Scientist: The target is the dihydrolipoyllysine-residue acetyltransferase component of pyruvate dehydrogenase from Actinomycetota, possibly just one domain of it. The site spans strands and loops, mixing valines with acidic residues, and the binder is an antibody Fv.

The target sequence is: MSVEVLFPSLSRTEPDAEGVVVTWFVGEGDFVTQNQLIAEVQVDKLDAEVLAPMAGTLRIVTNEGEVARQSSVVAYIDEARQVNL

The starting design is: VH: EVQLVQSGAEVKKPGASVKVSCKASGYDFTRYMMHWVRQAPGQGLEWIGGIVALVDFTKYRQKFQGRVTMTADTSTSTVYMELSSLRSEDTAVYYCARPLPSPDPDYKPPWLDVWGQGTLVTVSS VL: DVQVTQSPSSLSASVGDRVTITCRSSQSLPRHFVGHLLSWYLHKPGKAPQLLIYEASNRASGVPDRFSGSGSGTDFTLTISSLQPEDFATYYCMQSLRLPYTFGQGTKVEIK

Backbone model:
């Protein structure tokens, strides 16, 4: 199961405004935890943090320095399997 | 047709600054990073940095941090790279380059497809 | 930063030879949904660099069939199946997984 990671909606007056992924703090294929800080983005002059919506393996769609629309998919998280001990 | 046309050759003394221009045509340059790459004599290609004009986002290679500034003028479709505190090691040909456009609006490939013609900067005492 | 290293630094070859150049990345360049973030460039003195191969294996527009790319993970290869006179140049790989982008040190292909 995959969960979408969305470019946050930072401008209510310009919901179609485009932004950029400034930094990925994690890499392709890295395991992330829920609410982990995984990226920073910018729309206009507004910065925002992107937090992982759930735990799992990250697959990056939008690279650093790439323009993306607000609410577009910037990454996927593939759900972590339960490890039985 | 997509084109990048750079300013002409420059001769500078050590300690001076140089500002190279790159005029874009044939596409919306603000939506793609404009990259700057140089080659010093007898050396390989070296990425300097890039700018996304839409949001005035810049990223520089660490060795140039503090000496390089990239700016854009959207009214003239021109990107500038300014390198300060010039040294003889900064003698090089400087290129602007932009990535290959994608028909998918959500995917902007990072390979450098279109290059400017190059600008020779010579730093000599 | 992600580093890439080319091998060899230079080689001498004759027209018609098969030439192989390798590029090794300090980090895995995993497959994004369209391919690996590794590209190859040709550079001749006095001219701008030219994109040859993107996504590790796709030829750019107008690039002859004799150029091919392969590889995955950390190890990538550019092959020229039958070297032509216009192919004597310096070749560079570039990783574009993360900023700053980085080039290999270059491989100069010279006439024997």
């Amino acid at each position: 199961m995959s969960v979408e990671v969305l470019f946050p909606s930072l401008s209510r007056t310009e919901p179609d405004a485009e932004g950029v992924v400034v930094t990925w703090f994690v890499g392709e294929g890295d395991f992330v935890t829920q609410n982990q800080l995984i990226a920073e983005v910018q729309v206009d002059k507004l910065d925002a943090e992107v937090l992982a919506p759930m735990a799992g393996t990250l697959r990056i769609v939008t690279n650093e320095g790439e323009v993306a629309r607000q609410s577009s998919v910037v990454a996927y998280i593939d759900e972590a399997r339960q490890v039985n001990l | 047709e997509v084109q990048l046309v750079q300013s002409g050759a420059e001769v500078k003394k050590p300690g001076a600054s140089v500002k190279v221009s790159c005029k874009a045509s044939g596409y919306d340059f603000t939506r793609y990073m404009m990259h700057w790459v140089r080659q010093a004599p007898g050396q390989g290609l070296e990425w300097i940095g890039g700018i996304v004009a839409l949001v005035d986002f810049t990223k520089y290679r660490q060795k140039f941090q503090g000496r390089v500034t990239m700016t854009a003028d959207t009214s003239t479709s021109t990107v500038y790279m300014e390198l300060s505190s010039l040294r003889s090691e900064d003698t090089a040909v400087y290129y602007c380059a932009r990535p290959l456009p994608s028909p998918d609006p959500d995917y902007k490939p990072p390979w450098l497809d279109v290059w400017g013609q190059g600008t020779l900067v010579t730093v000599s005492s | 930063d992600v580093q890439v290293t080319q091998s060899p630094s230079s080689l001498s070859a004759s027209v018609g030879d098969r030439v192989t150049i390798t590029c090794r990345s300090s980090q895995s360049l995993p497959r994004h949904f369209v391919g690996h973030l590794l590209s190859w460039y040709l550079h001749k003195p006095g001219k701008a660099p030219q994109l040859l191969i993107y996504e590790a294996s796709n030829r750019a527009s107008g690039v002859p069939d004799r150029f091919s790319g392969s590889g995955s993970g950390t190890d990538f290869t550019l092959t020229i199946s039958s070297l032509q006179p216009e192919d004597f140049a310096t070749y560079y790989c570039m990783q574009s997984l993360r900023l700053p982008y980085t080039f290999g040190q270059g491989t100069k292909v010279e006439i024997k």

How should I read the comparisons?

Colleague: Every structure and binding outcome here is computed, not measured. HC and LC mark the binder's heavy and light chains, each numbered sequentially. Each step mutates the best design so far, which we call the parent sequence.

Scientist: HC V55, in CDR-H2, lies against target G19 and V20 and makes a backbone hydrogen bond to target Q42. What does HC V55T do?

Colleague: Predicted affinity falls, so valine stays. Of those contacts, threonine keeps only target G19. The two side chains have similar shapes, which suggests that a hydroxyl suits this nonpolar patch less well than a methyl.

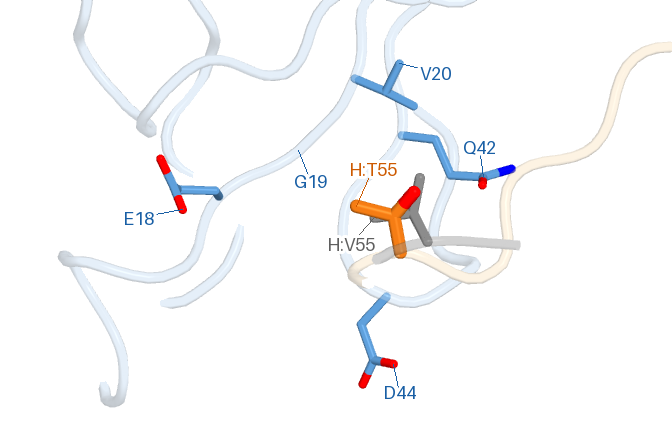
HC V55T is shown with the old side chain gray, the new one orange, and target E18, G19, V20, Q42 and D44 blue. Dashes in these pictures mark polar contacts in a single prediction; only those that persist from model to model count as bonds in the text.

Scientist: In the same loop, HC V52 only grazes target G65 and V67. What about HC V52T?

Colleague: That is a better predicted binder and becomes the parent sequence. Threonine hydrogen-bonds to the backbone of target G65. Here the same chemical swap probably pays because the hydroxyl finds a partner.

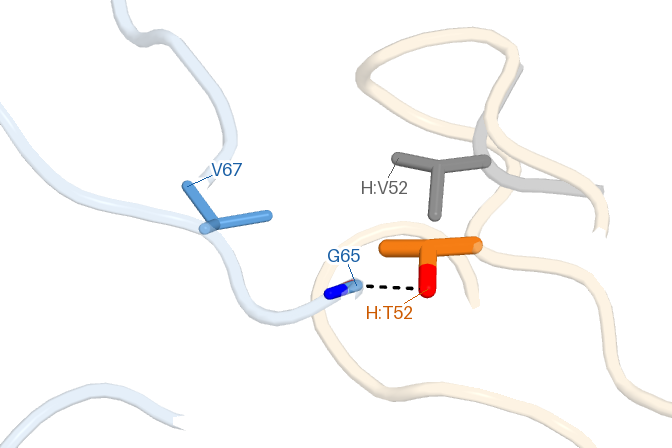
HC V52T is shown with target G65 and V67.

Scientist: HC L54 rests on target V67, while LC L37 has no stable target contact. How does HC L54H with LC L37N fare?

Colleague: The pair is expected to hurt and is dropped. Histidine keeps target V67 and also touches and hydrogen-bonds to target E18. Those contacts don't explain the loss, and either mutation could be responsible.

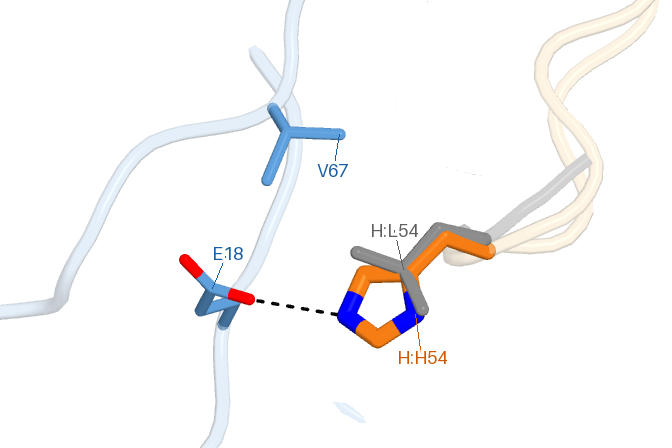
HC L54H appears beside target E18 and V67.

Scientist: In CDR-L1, LC H32 now lies against target R59, and LC V34 makes no lasting contact. What happens with LC H32I and LC V34L?

Colleague: The result is a poorer predicted binder, so neither is kept. Isoleucine touches target E28 instead, and leucine finds no steady partner. A hydrocarbon may be a poor match for that acid, but the two mutations aren't separated.

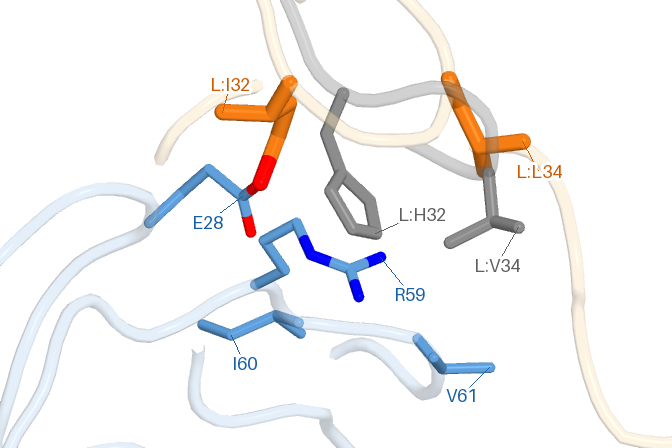
LC H32I and LC V34L are drawn with target E28, R59, I60 and V61.

Scientist: HC K59, in CDR-H2, brushes target E64. Does HC K59N matter?

Colleague: Predicted affinity is about level, and the parent sequence stands. Asparagine has no persistent target contact, so the lysine's glancing one probably contributes little.

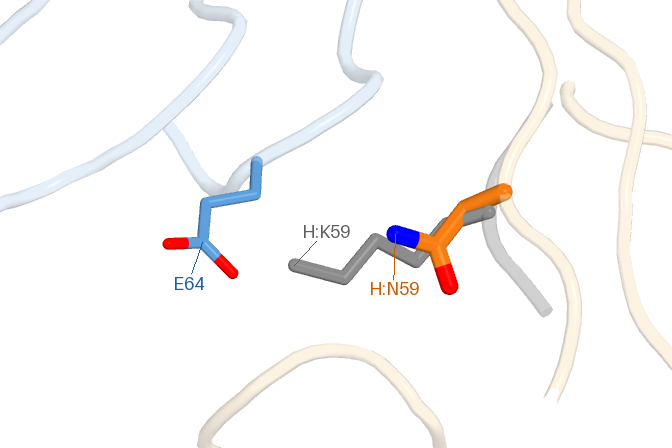
HC K59N is shown near target E64.

Scientist: LC R98, in CDR-L3, hydrogen-bonds to the backbone of target W24. What follows from LC R98I?

Colleague: It is predicted to be harmful, and arginine stays. Isoleucine loses steady contact with the target, presumably because it has neither the reach nor the side-chain hydrogen-bond donors of arginine.

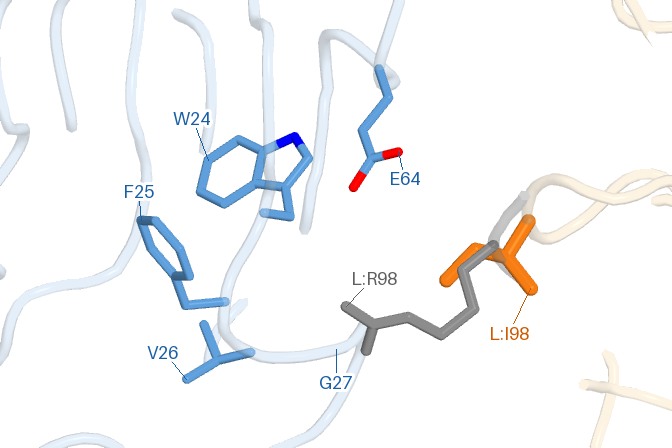
LC R98I appears with target W24, F25, V26, G27 and E64.

Scientist: This step combines HC L54E and HC V55I. The leucine touches target V67, and the valine now covers target G19, V20 and V67. What is the prediction?

Colleague: The variant is far less likely to bind, by the model, and is set aside. It has no reliable placement on the target, so there are no contacts to interpret. Repulsion between the new glutamate and target E18 is one possibility.

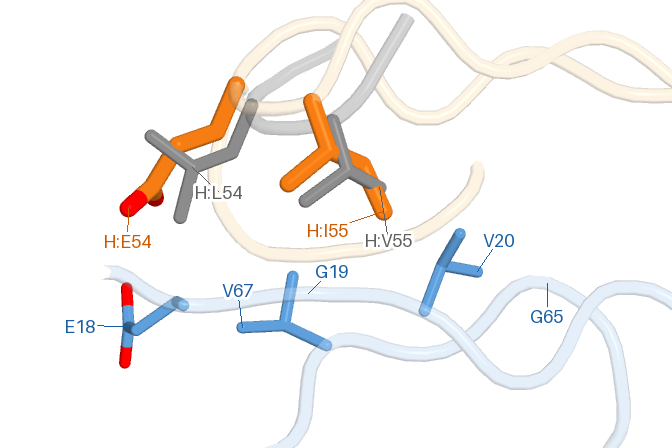
HC L54E and HC V55I are drawn with target E18, G19, V20, G65 and V67.

Scientist: Starting from those same contacts, what about HC L54G with HC V55I?

Colleague: Predicted affinity falls sharply, and the parent sequence is unchanged. Glycine makes no stable contact, while isoleucine meets target E18, V20 and V67 but not G19. Removing leucine's side chain plausibly costs packing and loosens the loop, though the bulkier isoleucine may share the blame.

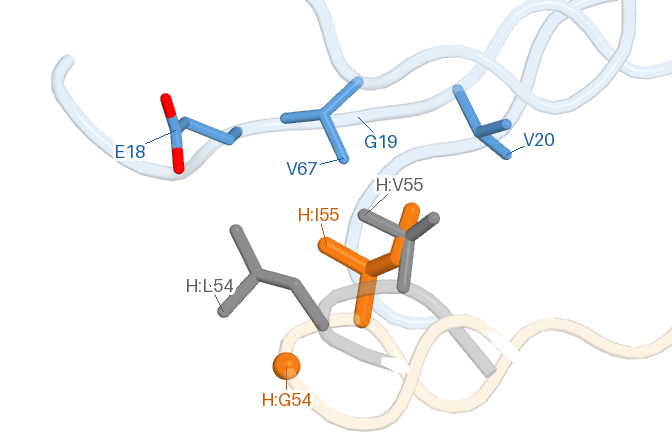
HC L54G and HC V55I are shown with target E18, G19, V20 and V67.

Scientist: HC T52 bonds to the backbone of target G65, and HC L54 leans on target V67. How do HC T52I and HC L54Y do together?

Colleague: They are expected to hurt, so both are dropped. Isoleucine touches target V67, tyrosine lies against target E18, and the binder shifts, picking up contacts with target K45, N63 and E64. These apparently fail to offset losing the threonine's hydrogen bond, the leucine's fit, or both.

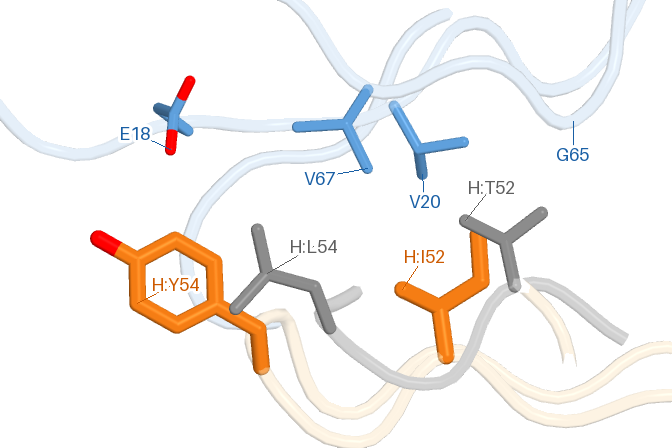
HC T52I and HC L54Y appear with target E18, V20, G65 and V67.

Scientist: And HC L54D alone, replacing that leucine on target V67?

Colleague: It is a much poorer predicted binder, so leucine stays. Aspartate gives up the valine contact and sits close to target E18. Lost nonpolar packing and repulsion between the two acids are the likely causes.

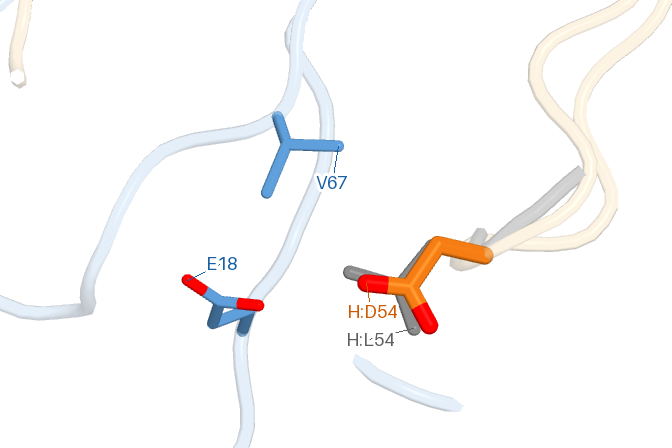
HC L54D is drawn beside target E18 and V67.

Scientist: LC P30, in CDR-L1, sits against target E28. What does LC P30K do?

Colleague: Predicted affinity rises, and the mutation joins the parent sequence. Lysine only skims target E28, while LC F33 regains a contact with target V61. That contact also returns in some poorer variants, so it is a weak explanation. Attraction to the acidic surface, or release of proline's backbone constraint, may matter more.

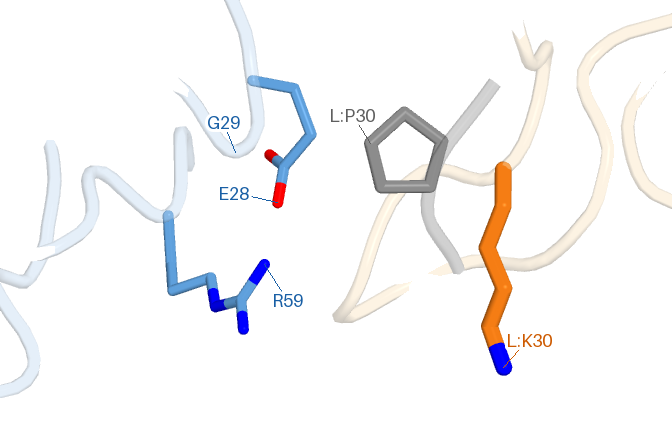
LC P30K is shown with target E28, G29 and R59.

Scientist: HC F57, in CDR-H2, spreads across target V20, V22 and G65. What about HC F57Y?

Colleague: It is predicted to be harmless, with no clear gain, so this step leaves the parent sequence alone. Tyrosine keeps those contacts and hydrogen-bonds to the backbone of target V22. The bond may just repay the cost of taking its hydroxyl out of water.

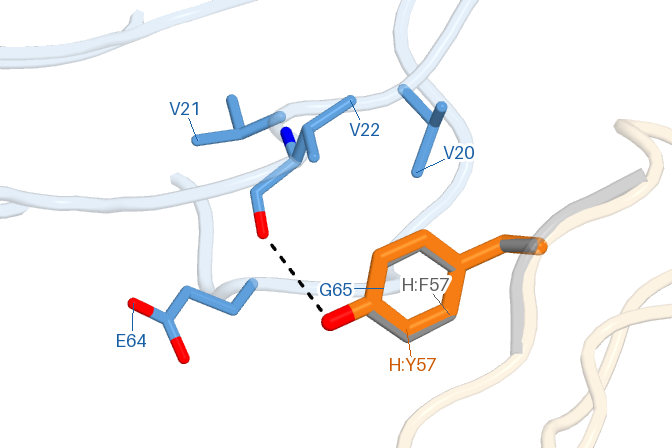
HC F57Y appears with target V20, V21, V22, E64 and G65.

Scientist: LC H32 still rests on target R59. How does LC H32L compare?

Colleague: Predicted binding hardly changes, and histidine stays. Leucine keeps target R59 and makes a backbone hydrogen bond to target E28. The binder shifts, bringing LC V34 onto target V61 but breaking the salt bridge from LC R31 to target E28. CDR-H2 contacts also rearrange, and the gains and losses seem to cancel.

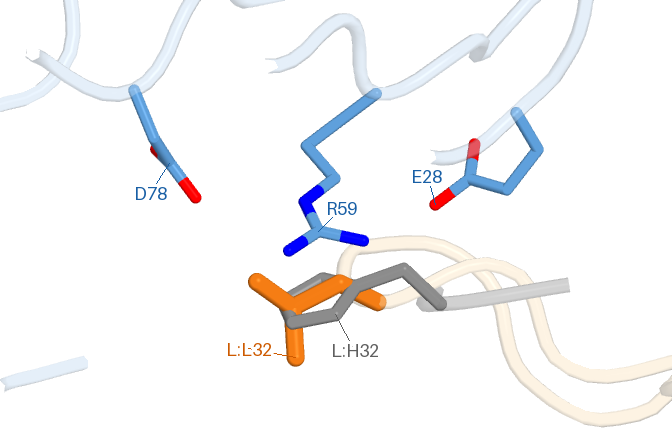
LC H32L is drawn with target E28, R59 and D78.

Scientist: LC L99, in CDR-L3, lies along target E64. What happens with LC L99K?

Colleague: It is expected to hurt badly and is not kept. Lysine hydrogen-bonds to the backbone of target E64 without forming a salt bridge. Meanwhile HC M33 loses target G65, and LC R31 loses its hydrogen bond to target N63. This spot probably favors nonpolar packing, even though the neighbor is an acid.

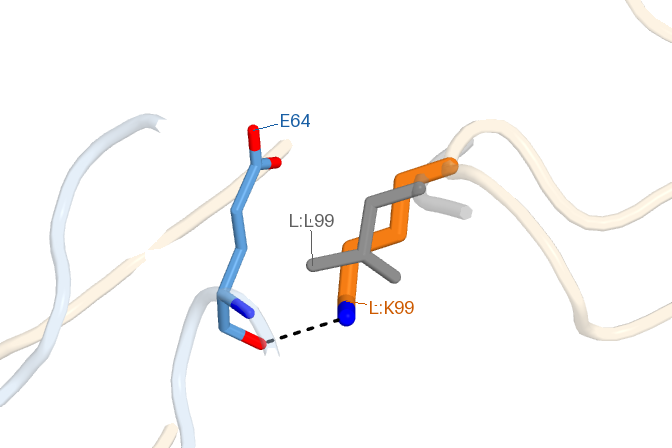
LC L99K is shown beside target E64.

Scientist: HC K108, in CDR-H3, contacts target E66. And HC K108R?

Colleague: The model rates the two about equally, so lysine remains. Arginine preserves that contact and adds backbone hydrogen bonds to target N63 and E66. Either long, positive side chain appears to serve.

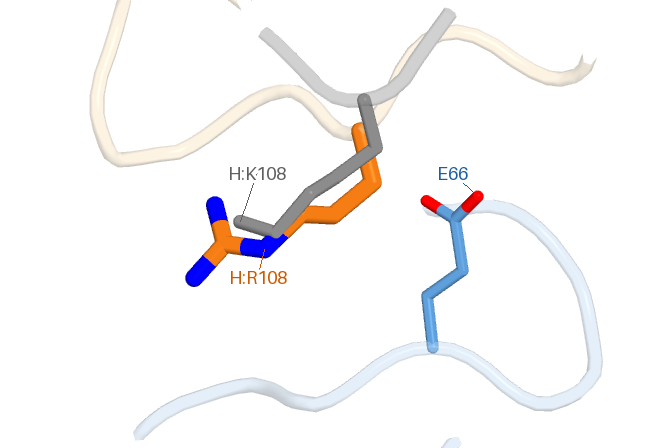
HC K108R appears next to target E66.

Scientist: HC M33, in CDR-H1, nestles against target G65. What comes of HC M33R?

Colleague: Predicted affinity falls steeply, and methionine stays. Arginine still touches target G65, hydrogen-bonds to the backbones of target E64 and G65, and forms a salt bridge with target E66. Those contacts don't account for the result. Burying a larger, charged group may cost more than the bonds return.

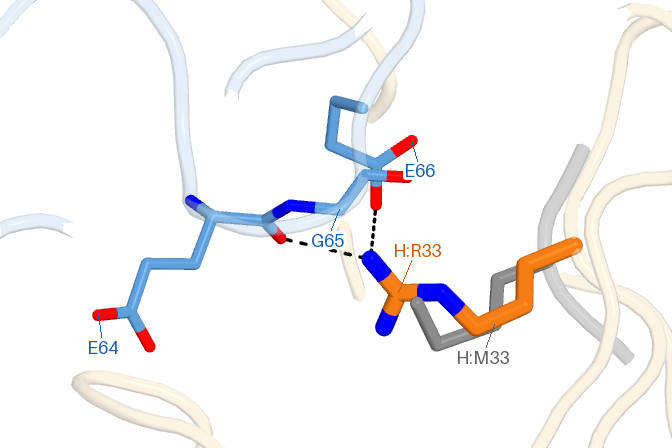
HC M33R is drawn with target E64, G65 and E66.

Scientist: LC K30 makes only marginal contact with target E28. What does LC K30R change?

Colleague: It is predicted to be roughly neutral, so lysine is retained. Arginine comes near the similarly charged target R59 without an evident net penalty. That fits a position where either a positive charge or the absence of proline is what counts.

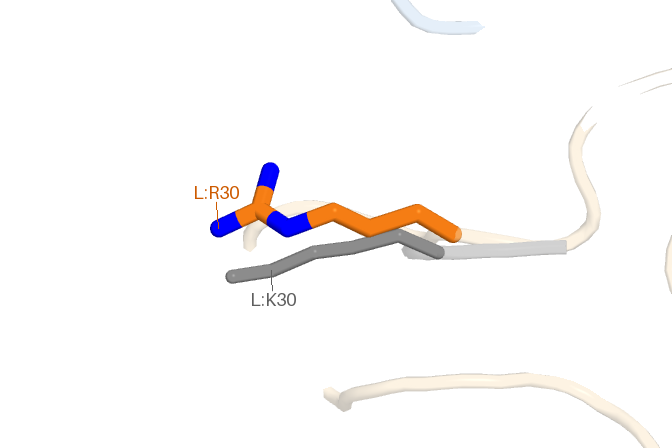
LC K30R is shown with no target residue close enough to draw.

Scientist: HC F57 covers target V20, V22 and G65, while HC L100, in CDR-H3, has no steady contact. How does HC F57Y with HC L100P fare?

Colleague: The pair is predicted to be helpful, and both enter the parent sequence. Tyrosine again keeps the ring's contacts and bonds to the backbone of target V22, while proline finds no regular partner. Since tyrosine alone is neutral on the same parent, the gain seems to need proline, by itself or in combination. It may hold CDR-H3 in a useful shape.

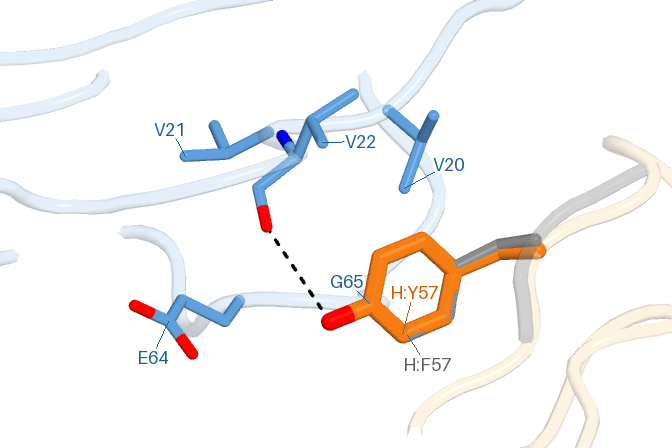
HC F57Y is shown with target V20, V21, V22, E64 and G65.

Scientist: Which design comes out best overall?

Colleague: The one carrying HC V52T, HC F57Y, HC L100P and LC P30K. It is a far better predicted binder than the start, with a confidently modeled interface.

Its sequence is: VH: EVQLVQSGAEVKKPGASVKVSCKASGYDFTRYMMHWVRQAPGQGLEWIGGITALVDYTKYRQKFQGRVTMTADTSTSTVYMELSSLRSEDTAVYYCARPPPSPDPDYKPPWLDVWGQGTLVTVSS VL: DVQVTQSPSSLSASVGDRVTITCRSSQSLKRHFVGHLLSWYLHKPGKAPQLLIYEASNRASGVPDRFSGSGSGTDFTLTISSLQPEDFATYYCMQSLRLPYTFGQGTKVEIK

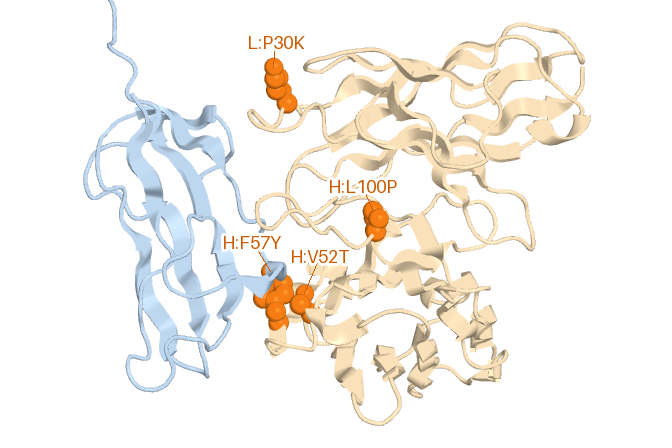
The whole final complex shows the target in pale blue and the binder in pale orange, with side chains that differ from the start as orange spheres.

Scientist: So what does this target want from a binder?

Colleague: The predictions favor a largely nonpolar CDR-H2 face over target G19, V20, V22 and V67, built from HC L54, HC V55 and an aromatic ring at HC 57. They favor polar groups that reach exposed backbone, as HC T52 does at target G65 and LC R98 at target W24. Uncharged packing is preferred at HC M33, against target G65, and at LC L99, against target E64.

Around that center, modeled salt bridges join HC R31 to target E18, HC D56 to target K45, LC R31 to target E28 and LC R98 to target E64, though only the last of these binder residues is varied. Lysine and arginine both suit LC 30 and HC 108, and proline at HC 100 is favored alongside HC Y57.

The predictions argue against an acid at HC 54, threonine at HC 55, removing the arginine at LC 98, and a positive charge at HC 33 or LC 99. A nearby target glutamate is not reason enough to add a basic residue, and extra hydrogen bonds do not by themselves make a better predicted binder.